# Nanobody interface notes: a MarR-family regulator from Neptunomonas

The most distinctive residue of this site is an arginine. It carries a positive charge at one side of the contact area, and the starting nanobody meets it with an acid, a threonine and a small apolar side chain at once. Around it lie a lysine, a second arginine, a few threonines and a patch of apolar side chains.

The target is a MarR family winged helix-turn-helix transcriptional regulator from Neptunomonas, a member of a family of DNA-binding proteins that control transcription. All structures and rankings here are computed by a model that judges the interface; nothing is measured, and real binding is unknown.

Target sequence: MNIDECIFFSLNSTARKASKFWKQSVSELGVTGVQGLVLHALLEEDQITSVQLGKRVQLDSATMTGVLDRLEQSDLIRRMADIQDRRAVQITLTAAGKEVTEKLQHRLVEANQNYTRNLNDQELKTLKDLLAKL

Starting nanobody, the first parent sequence: QVQLVESGGGLVQAGGSLRLSCVVSGSIDDVDEMGWYRQAPGKQRELVAAIDDDDRTTYVDSVKGRFTISKDNAKKTVYLQMNSLKPEDTADYFCNLLEFPPQFYSVWGQGTQVTVSS

Both chains are numbered sequentially as shown, not by an antibody scheme. The arginine of the opening is target Arg70. In each trial, changes are made to the parent sequence, which is the best design so far.

## CDR2 beside Arg70

Trial 1 is T58D, in CDR2. It ranks about level with the parent sequence, which stays as it is. In the parent, binder Thr58 hydrogen-bonds to target Arg70 and lies against it. Asp58 keeps that contact and replaces the hydrogen bond with a salt bridge. Opposite charges suit each other here, but the swap probably trades one good polar contact for another.

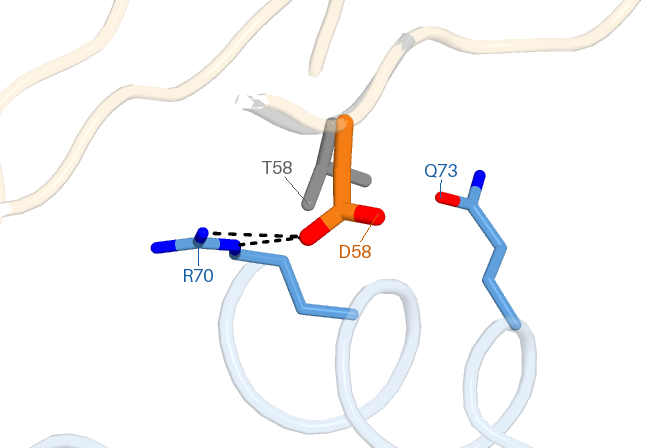
Close-up of T58D with the old side chain in gray, the new one in orange, and target residues Arg70 and Gln73 in blue. These views use one predicted model apiece and draw its polar contacts as dashes; the text goes by what most predictions agree on, which may be fewer bonds.

Trial 2 is T58E, at the same position. This one is predicted to bind worse, so Thr58 stays. Glu58 still touches Arg70 but hydrogen-bonds to target Ser74 instead, and no salt bridge with Arg70 appears. Elsewhere, binder Leu47 loses its contact with target Gly66. Glutamate is longer than aspartate, and the extra length may carry its charged end away from Arg70.

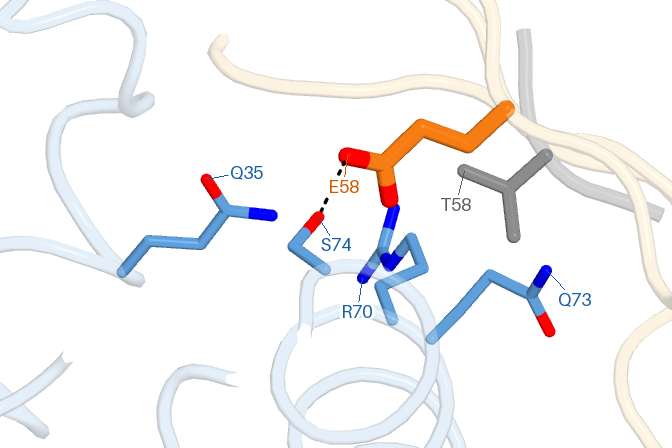
Close-up of T58E with target residues Gln35, Arg70, Gln73 and Ser74.

## CDR3 at Thr63

Trial 3 is S106A, near the end of CDR3. The change scores above the parent sequence and is carried forward. Ser106 hydrogen-bonds to target Asp60 and Thr63 and rests against Thr63; Ala106 keeps only the last of these. Other binder residues gain contacts: Asn96 hydrogen-bonds to Thr63, Phe100 reaches target Gly33, and Trp108 meets Asp60. A small apolar side chain seems to be enough at 106, perhaps because Asn96 now supplies the polar contact with Thr63.

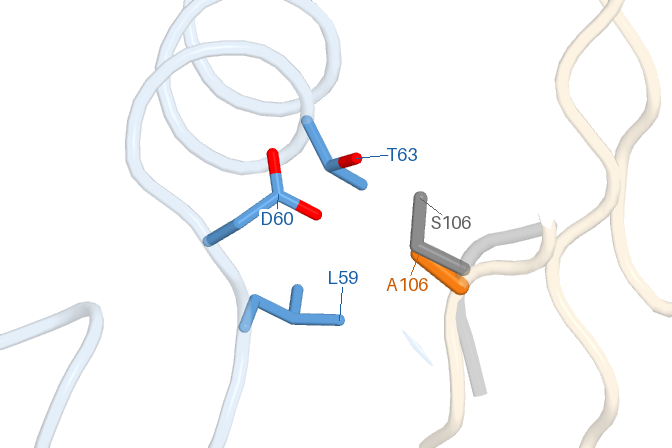
Close-up of S106A with target residues Leu59, Asp60 and Thr63.

## The acids facing Arg16 and Lys23

Trial 4 is D29N, in CDR1. Predicted binding is essentially unchanged, and the parent sequence keeps Asp29. That aspartate has no lasting contact with the target, whereas Asn29 rests against target Arg16. The new contact may count for little because asparagine has no charge to offer an arginine.

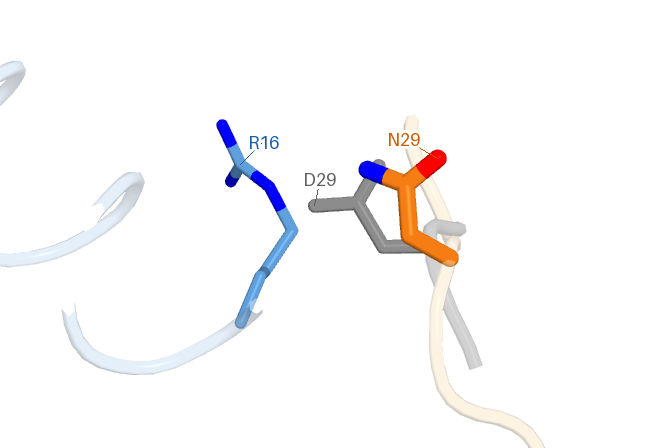
Close-up of D29N with target residue Arg16.

Trial 5 is D53N, in CDR2. Again there is no clear difference in rank, and Asp53 is retained. Asp53 forms a salt bridge with target Lys23; Asn53, which is neutral, forms no lasting contact at all. Since losing the salt bridge costs nothing visible, it probably adds little to the predicted affinity.

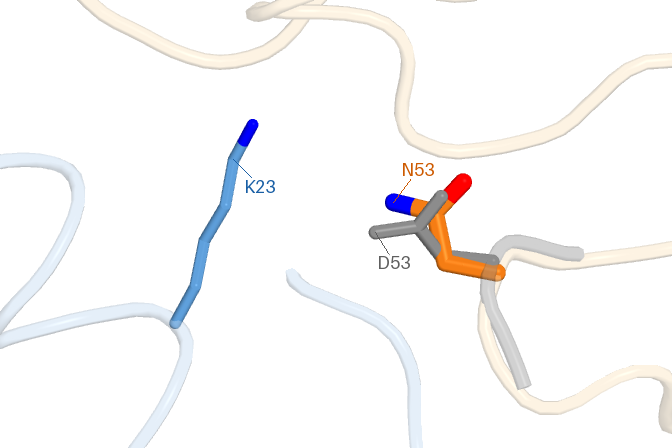
Close-up of D53N with target residue Lys23.

Trial 6 is D32W, in CDR1. Predicted affinity decreases sharply, and Asp32 remains in the parent sequence. Asp32 sits against target Thr32 and Gly33, and its side chain hydrogen-bonds to the backbone of Gly33 and Val34. For Trp32 the model gives no placement it trusts, so no new contacts can be read. A likely reason is that a bulky aromatic ring can neither fit in the space of a small acid nor replace its hydrogen bonds.

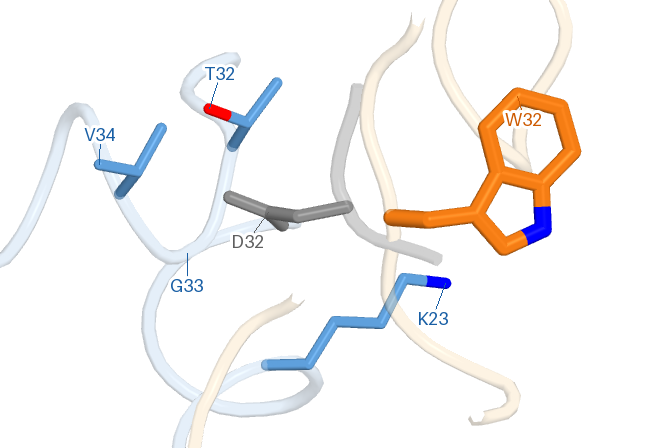
Close-up of D32W with target residues Lys23, Thr32, Gly33 and Val34.

Trial 7 is D29Y, back at the position of trial 4. The design ranks on a par with the parent sequence, which is not replaced. Tyr29 lies against Arg16, as Asn29 does. Nearby, binder Asp30 picks up a salt bridge with Lys23, while Trp108 loses its contact with Asp60. Position 29 appears tolerant, with neither a neutral polar side chain nor an aromatic one shifting the prediction.

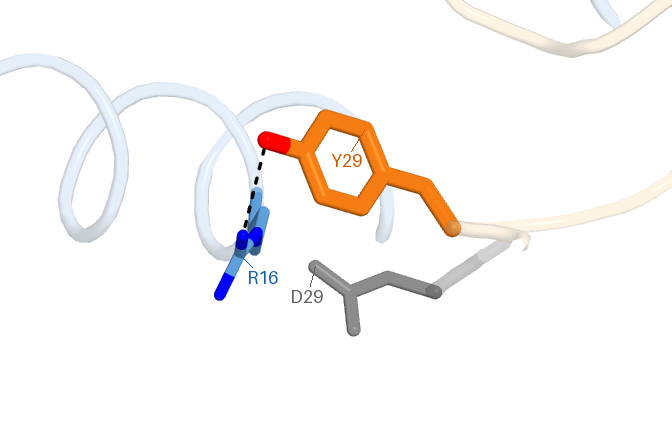
Close-up of D29Y with target residue Arg16.

## The CDR3 loop at Ser19

Trial 8 is P101G, in the middle of CDR3. Predicted binding is stronger, and Gly101 joins the parent sequence. Pro101 rests against target Ser19. Gly101 has no side chain to do so, but its backbone hydrogen-bonds to Ser19, and the neighboring Pro102 now touches target Ala15. Glycine's backbone is freer than proline's, which may let the loop settle closer to this surface.

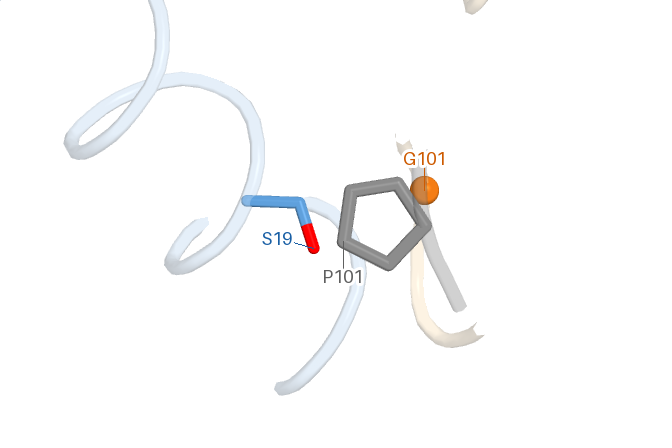
Close-up of P101G with target residue Ser19.

## Changes spread over the three loops

Trial 9 combines D32E in CDR1, R56Y in CDR2 and G101S in CDR3. Together they rank far lower than the parent sequence, and none is kept. In this parent, Asp32 also has a salt bridge with Lys23 and a hydrogen bond to Thr32. Glu32 keeps the salt bridge and the hydrogen bonds to the backbone of Gly33 and Val34, but loses Thr32 and its contact with Gly33. Arg56 touches target Gly30, and its side chain hydrogen-bonds to the backbone of target Ser27; Tyr56 keeps only the hydrogen bond from its own backbone to Arg70. Ser101 loses the backbone bond to Ser19 and merely grazes Arg16. Farther off, Gln103 gains a hydrogen bond to target Gln58, but Asp54 loses Ser27 and Leu98 loses target Leu59. All three positions give up contacts, so the drop cannot be assigned to one of them.

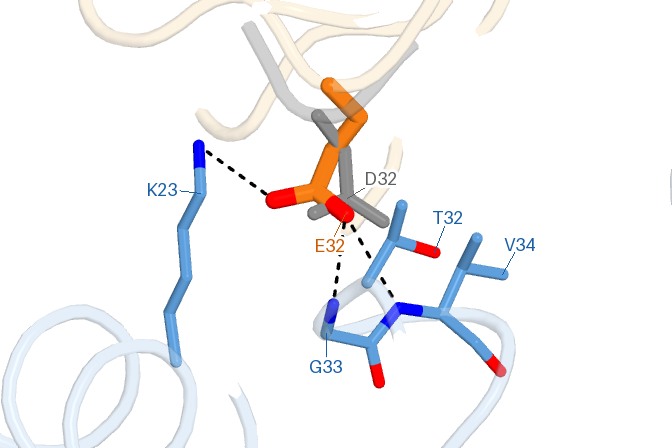
Close-up of D32E with target residues Lys23, Thr32, Gly33 and Val34.

Trial 10 combines V31D in CDR1, T58Q in CDR2 and P102I in CDR3. The trio scores far below the parent sequence, which stands. Asp31 keeps the backbone hydrogen bond to Lys23 that Val31 makes. Gln58 still bonds to Arg70 and adds Ser74, though it loses touch with target Gln73. Ile102 stays on Ala15 but leaves Arg16. Away from the changes, Asp30 loses its salt bridge with Arg16, and Asp32 loses its contacts with Thr32. The altered positions keep most of their contacts, so these do not explain so large a drop; the lost charge pairing at Arg16 may contribute.

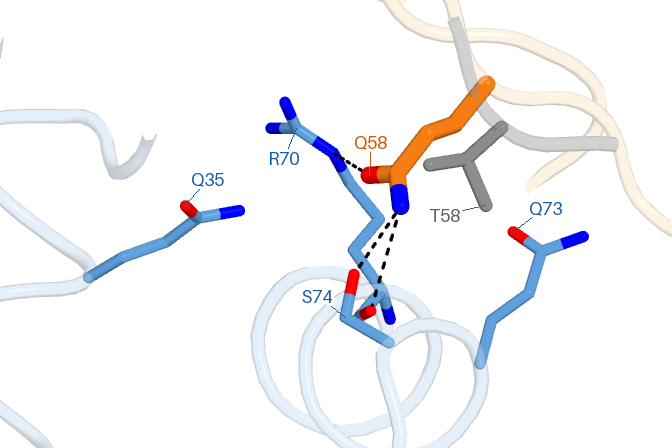
Close-up of T58Q with target residues Gln35, Arg70, Gln73 and Ser74.

## CDR2 at Ser27

Trial 11 is D54G, in CDR2. It makes no real difference to the ranking, and Asp54 stays. Asp54 hydrogen-bonds to Ser27, and Gly54, lacking a side chain, makes no lasting contact. Arg56 also loses its hydrogen bond to the backbone of Ser27. Polar contacts with Ser27 therefore seem to carry little weight in the prediction.

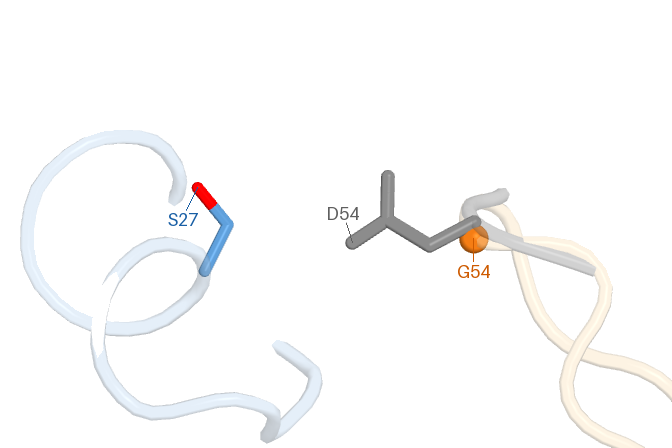
Close-up of D54G with target residue Ser27.

## The start of CDR3 at Thr63

Trial 12 is N96S, at the start of CDR3. The result is much weaker predicted binding, so the parent sequence keeps Asn96. Its side chain hydrogen-bonds to Thr63, while Ser96 makes no lasting contact; Leu98 also loses Leu59. Serine is polar too, but it is shorter than asparagine and probably cannot reach Thr63.

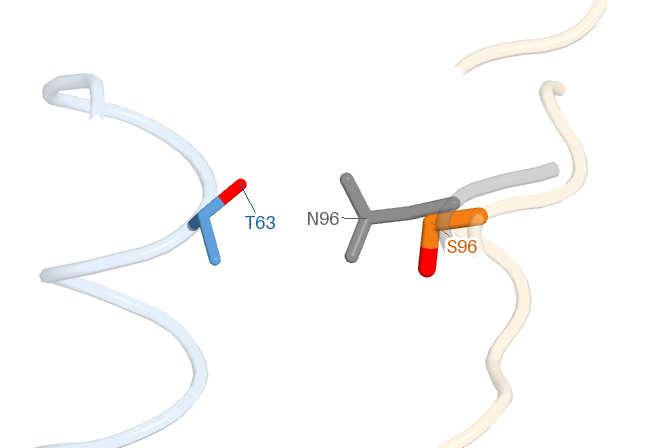
Close-up of N96S with target residue Thr63.

## CDR1 facing Arg70

Trial 13 is E33I, in CDR1. The model ranks it lower, and Glu33 is kept. Glu33 has a salt bridge with Arg70, hydrogen bonds to Thr32 and target Gln35, and contact with Thr32. Ile33 only rests against Arg70. Asp32 gains a contact with Val34, and Thr58 loses one with Gln73. An apolar side chain can neither pair with the arginine's charge nor form those hydrogen bonds, which fits the result.

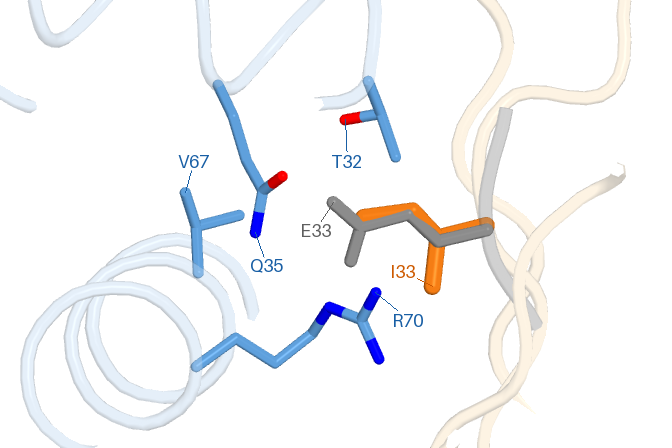
Close-up of E33I with target residues Thr32, Gln35, Val67 and Arg70.

## The apolar patch from Trp22 to Leu59

Trial 14 combines D30Y in CDR1, A50V in CDR2 and F100E in CDR3. The combination is predicted to bind worse, and the parent sequence is unchanged. Asp30 pairs with Arg16, but Tyr30 only brushes Lys23. Val50 stays on Arg70, as Ala50 does. Phe100 lies across Ser19, Trp22, Lys23, Gly33, Val34 and Leu37 of the target; Glu100 keeps just a glancing touch on Trp22. Putting a charge where an aromatic ring covers mostly apolar neighbors is a plausible cause, but the trial does not separate it from the lost salt bridge at position 30.

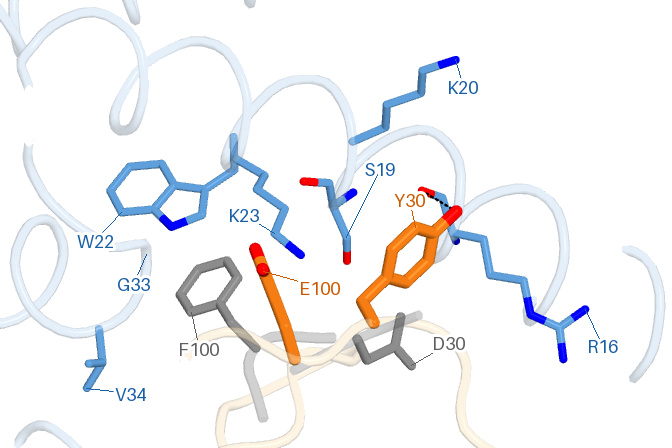
Close-up of F100E and D30Y with target residues Arg16, Ser19, Lys20, Trp22, Lys23, Gly33 and Val34.

Trial 15 combines L98I, F104L and Y105R, all in CDR3. The set ranks higher than the parent sequence and replaces it. Ile98 stays on Val34 and Thr63 but gives up Leu59. Leu104 moves from Leu37, where Phe104 sits, to Val34, target Val57 and Leu59. Arg105 grazes Leu59 much as Tyr105 does. Glu33 gains Val34, while three hydrogen bonds disappear: Asp32 to Thr32, Arg56 to the backbone of Ser27, and the one from Gly101's backbone to Ser19. Aliphatic side chains at 98 and 104 suit this apolar patch, though the three changes cannot be credited separately.

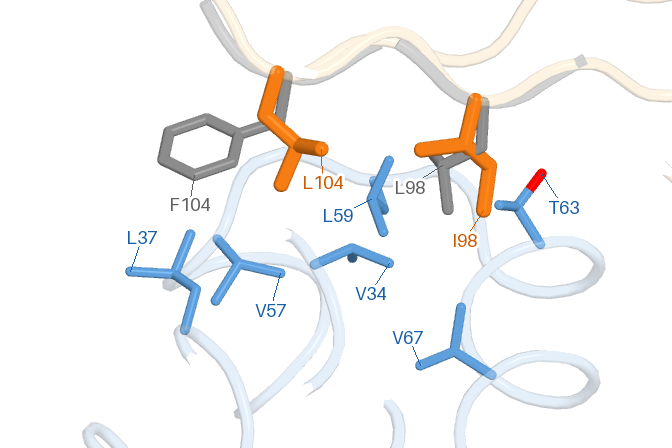
Close-up of F104L and L98I with target residues Val34, Leu37, Val57, Leu59, Thr63 and Val67.

## The best design

The parent sequence after trial 15 is the best design overall. It carries S106A, P101G, L98I, F104L and Y105R, and it is predicted to bind far better than the starting nanobody, in a pose the model holds with confidence.

Best design: QVQLVESGGGLVQAGGSLRLSCVVSGSIDDVDEMGWYRQAPGKQRELVAAIDDDDRTTYVDSVKGRFTISKDNAKKTVYLQMNSLKPEDTADYFCNLIEFGPQLRAVWGQGTQVTVSS

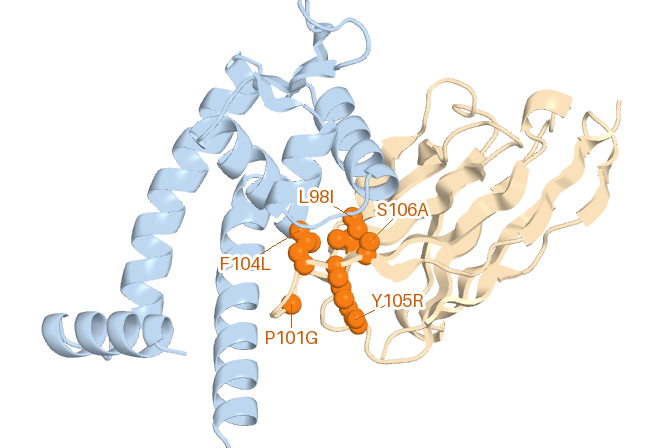
The whole final complex, with the target in pale blue, the binder in pale orange, and the side chains that differ from the start as orange spheres.

## What this target wants from a binder

The predictions favor an acid at binder position 33, where Glu33 pairs with Arg70 and an apolar replacement ranks lower. At 58, a short polar or acidic side chain serves Arg70: threonine and aspartate rank alike, while glutamate does worse. Glutamine there is tried only in a losing combination.

Position 32 favors aspartate, small enough to sit by Gly33 while bonding to the backbone there. Tryptophan is strongly disfavored; glutamate appears only in a combination that fails. Asparagine at 96 is the clearest polar need in CDR3, since even serine loses Thr63 and ranks far lower. At 106, by contrast, small and apolar is better than polar.

For the patch around Val34, Val57 and Leu59, the predictions favor isoleucine at 98 and leucine at 104, as a set that includes arginine at 105. Phe100 covers the side nearer Trp22, and a charge there is best avoided, though that advice rests on a combined trial. So does keeping Asp30 opposite Arg16.

Glycine is favored over proline at 101. Its backbone bond to Ser19 is absent from the best design, so that bond may not be the whole reason. Positions 29, 53 and 54 tolerate the single changes tried, which makes them poor places to look for large gains. A charge pair or hydrogen bond at the rim is not a gain by itself: what matters more in these predictions is an acid for Arg70, a polar reach to Thr63, and a close apolar fit between them.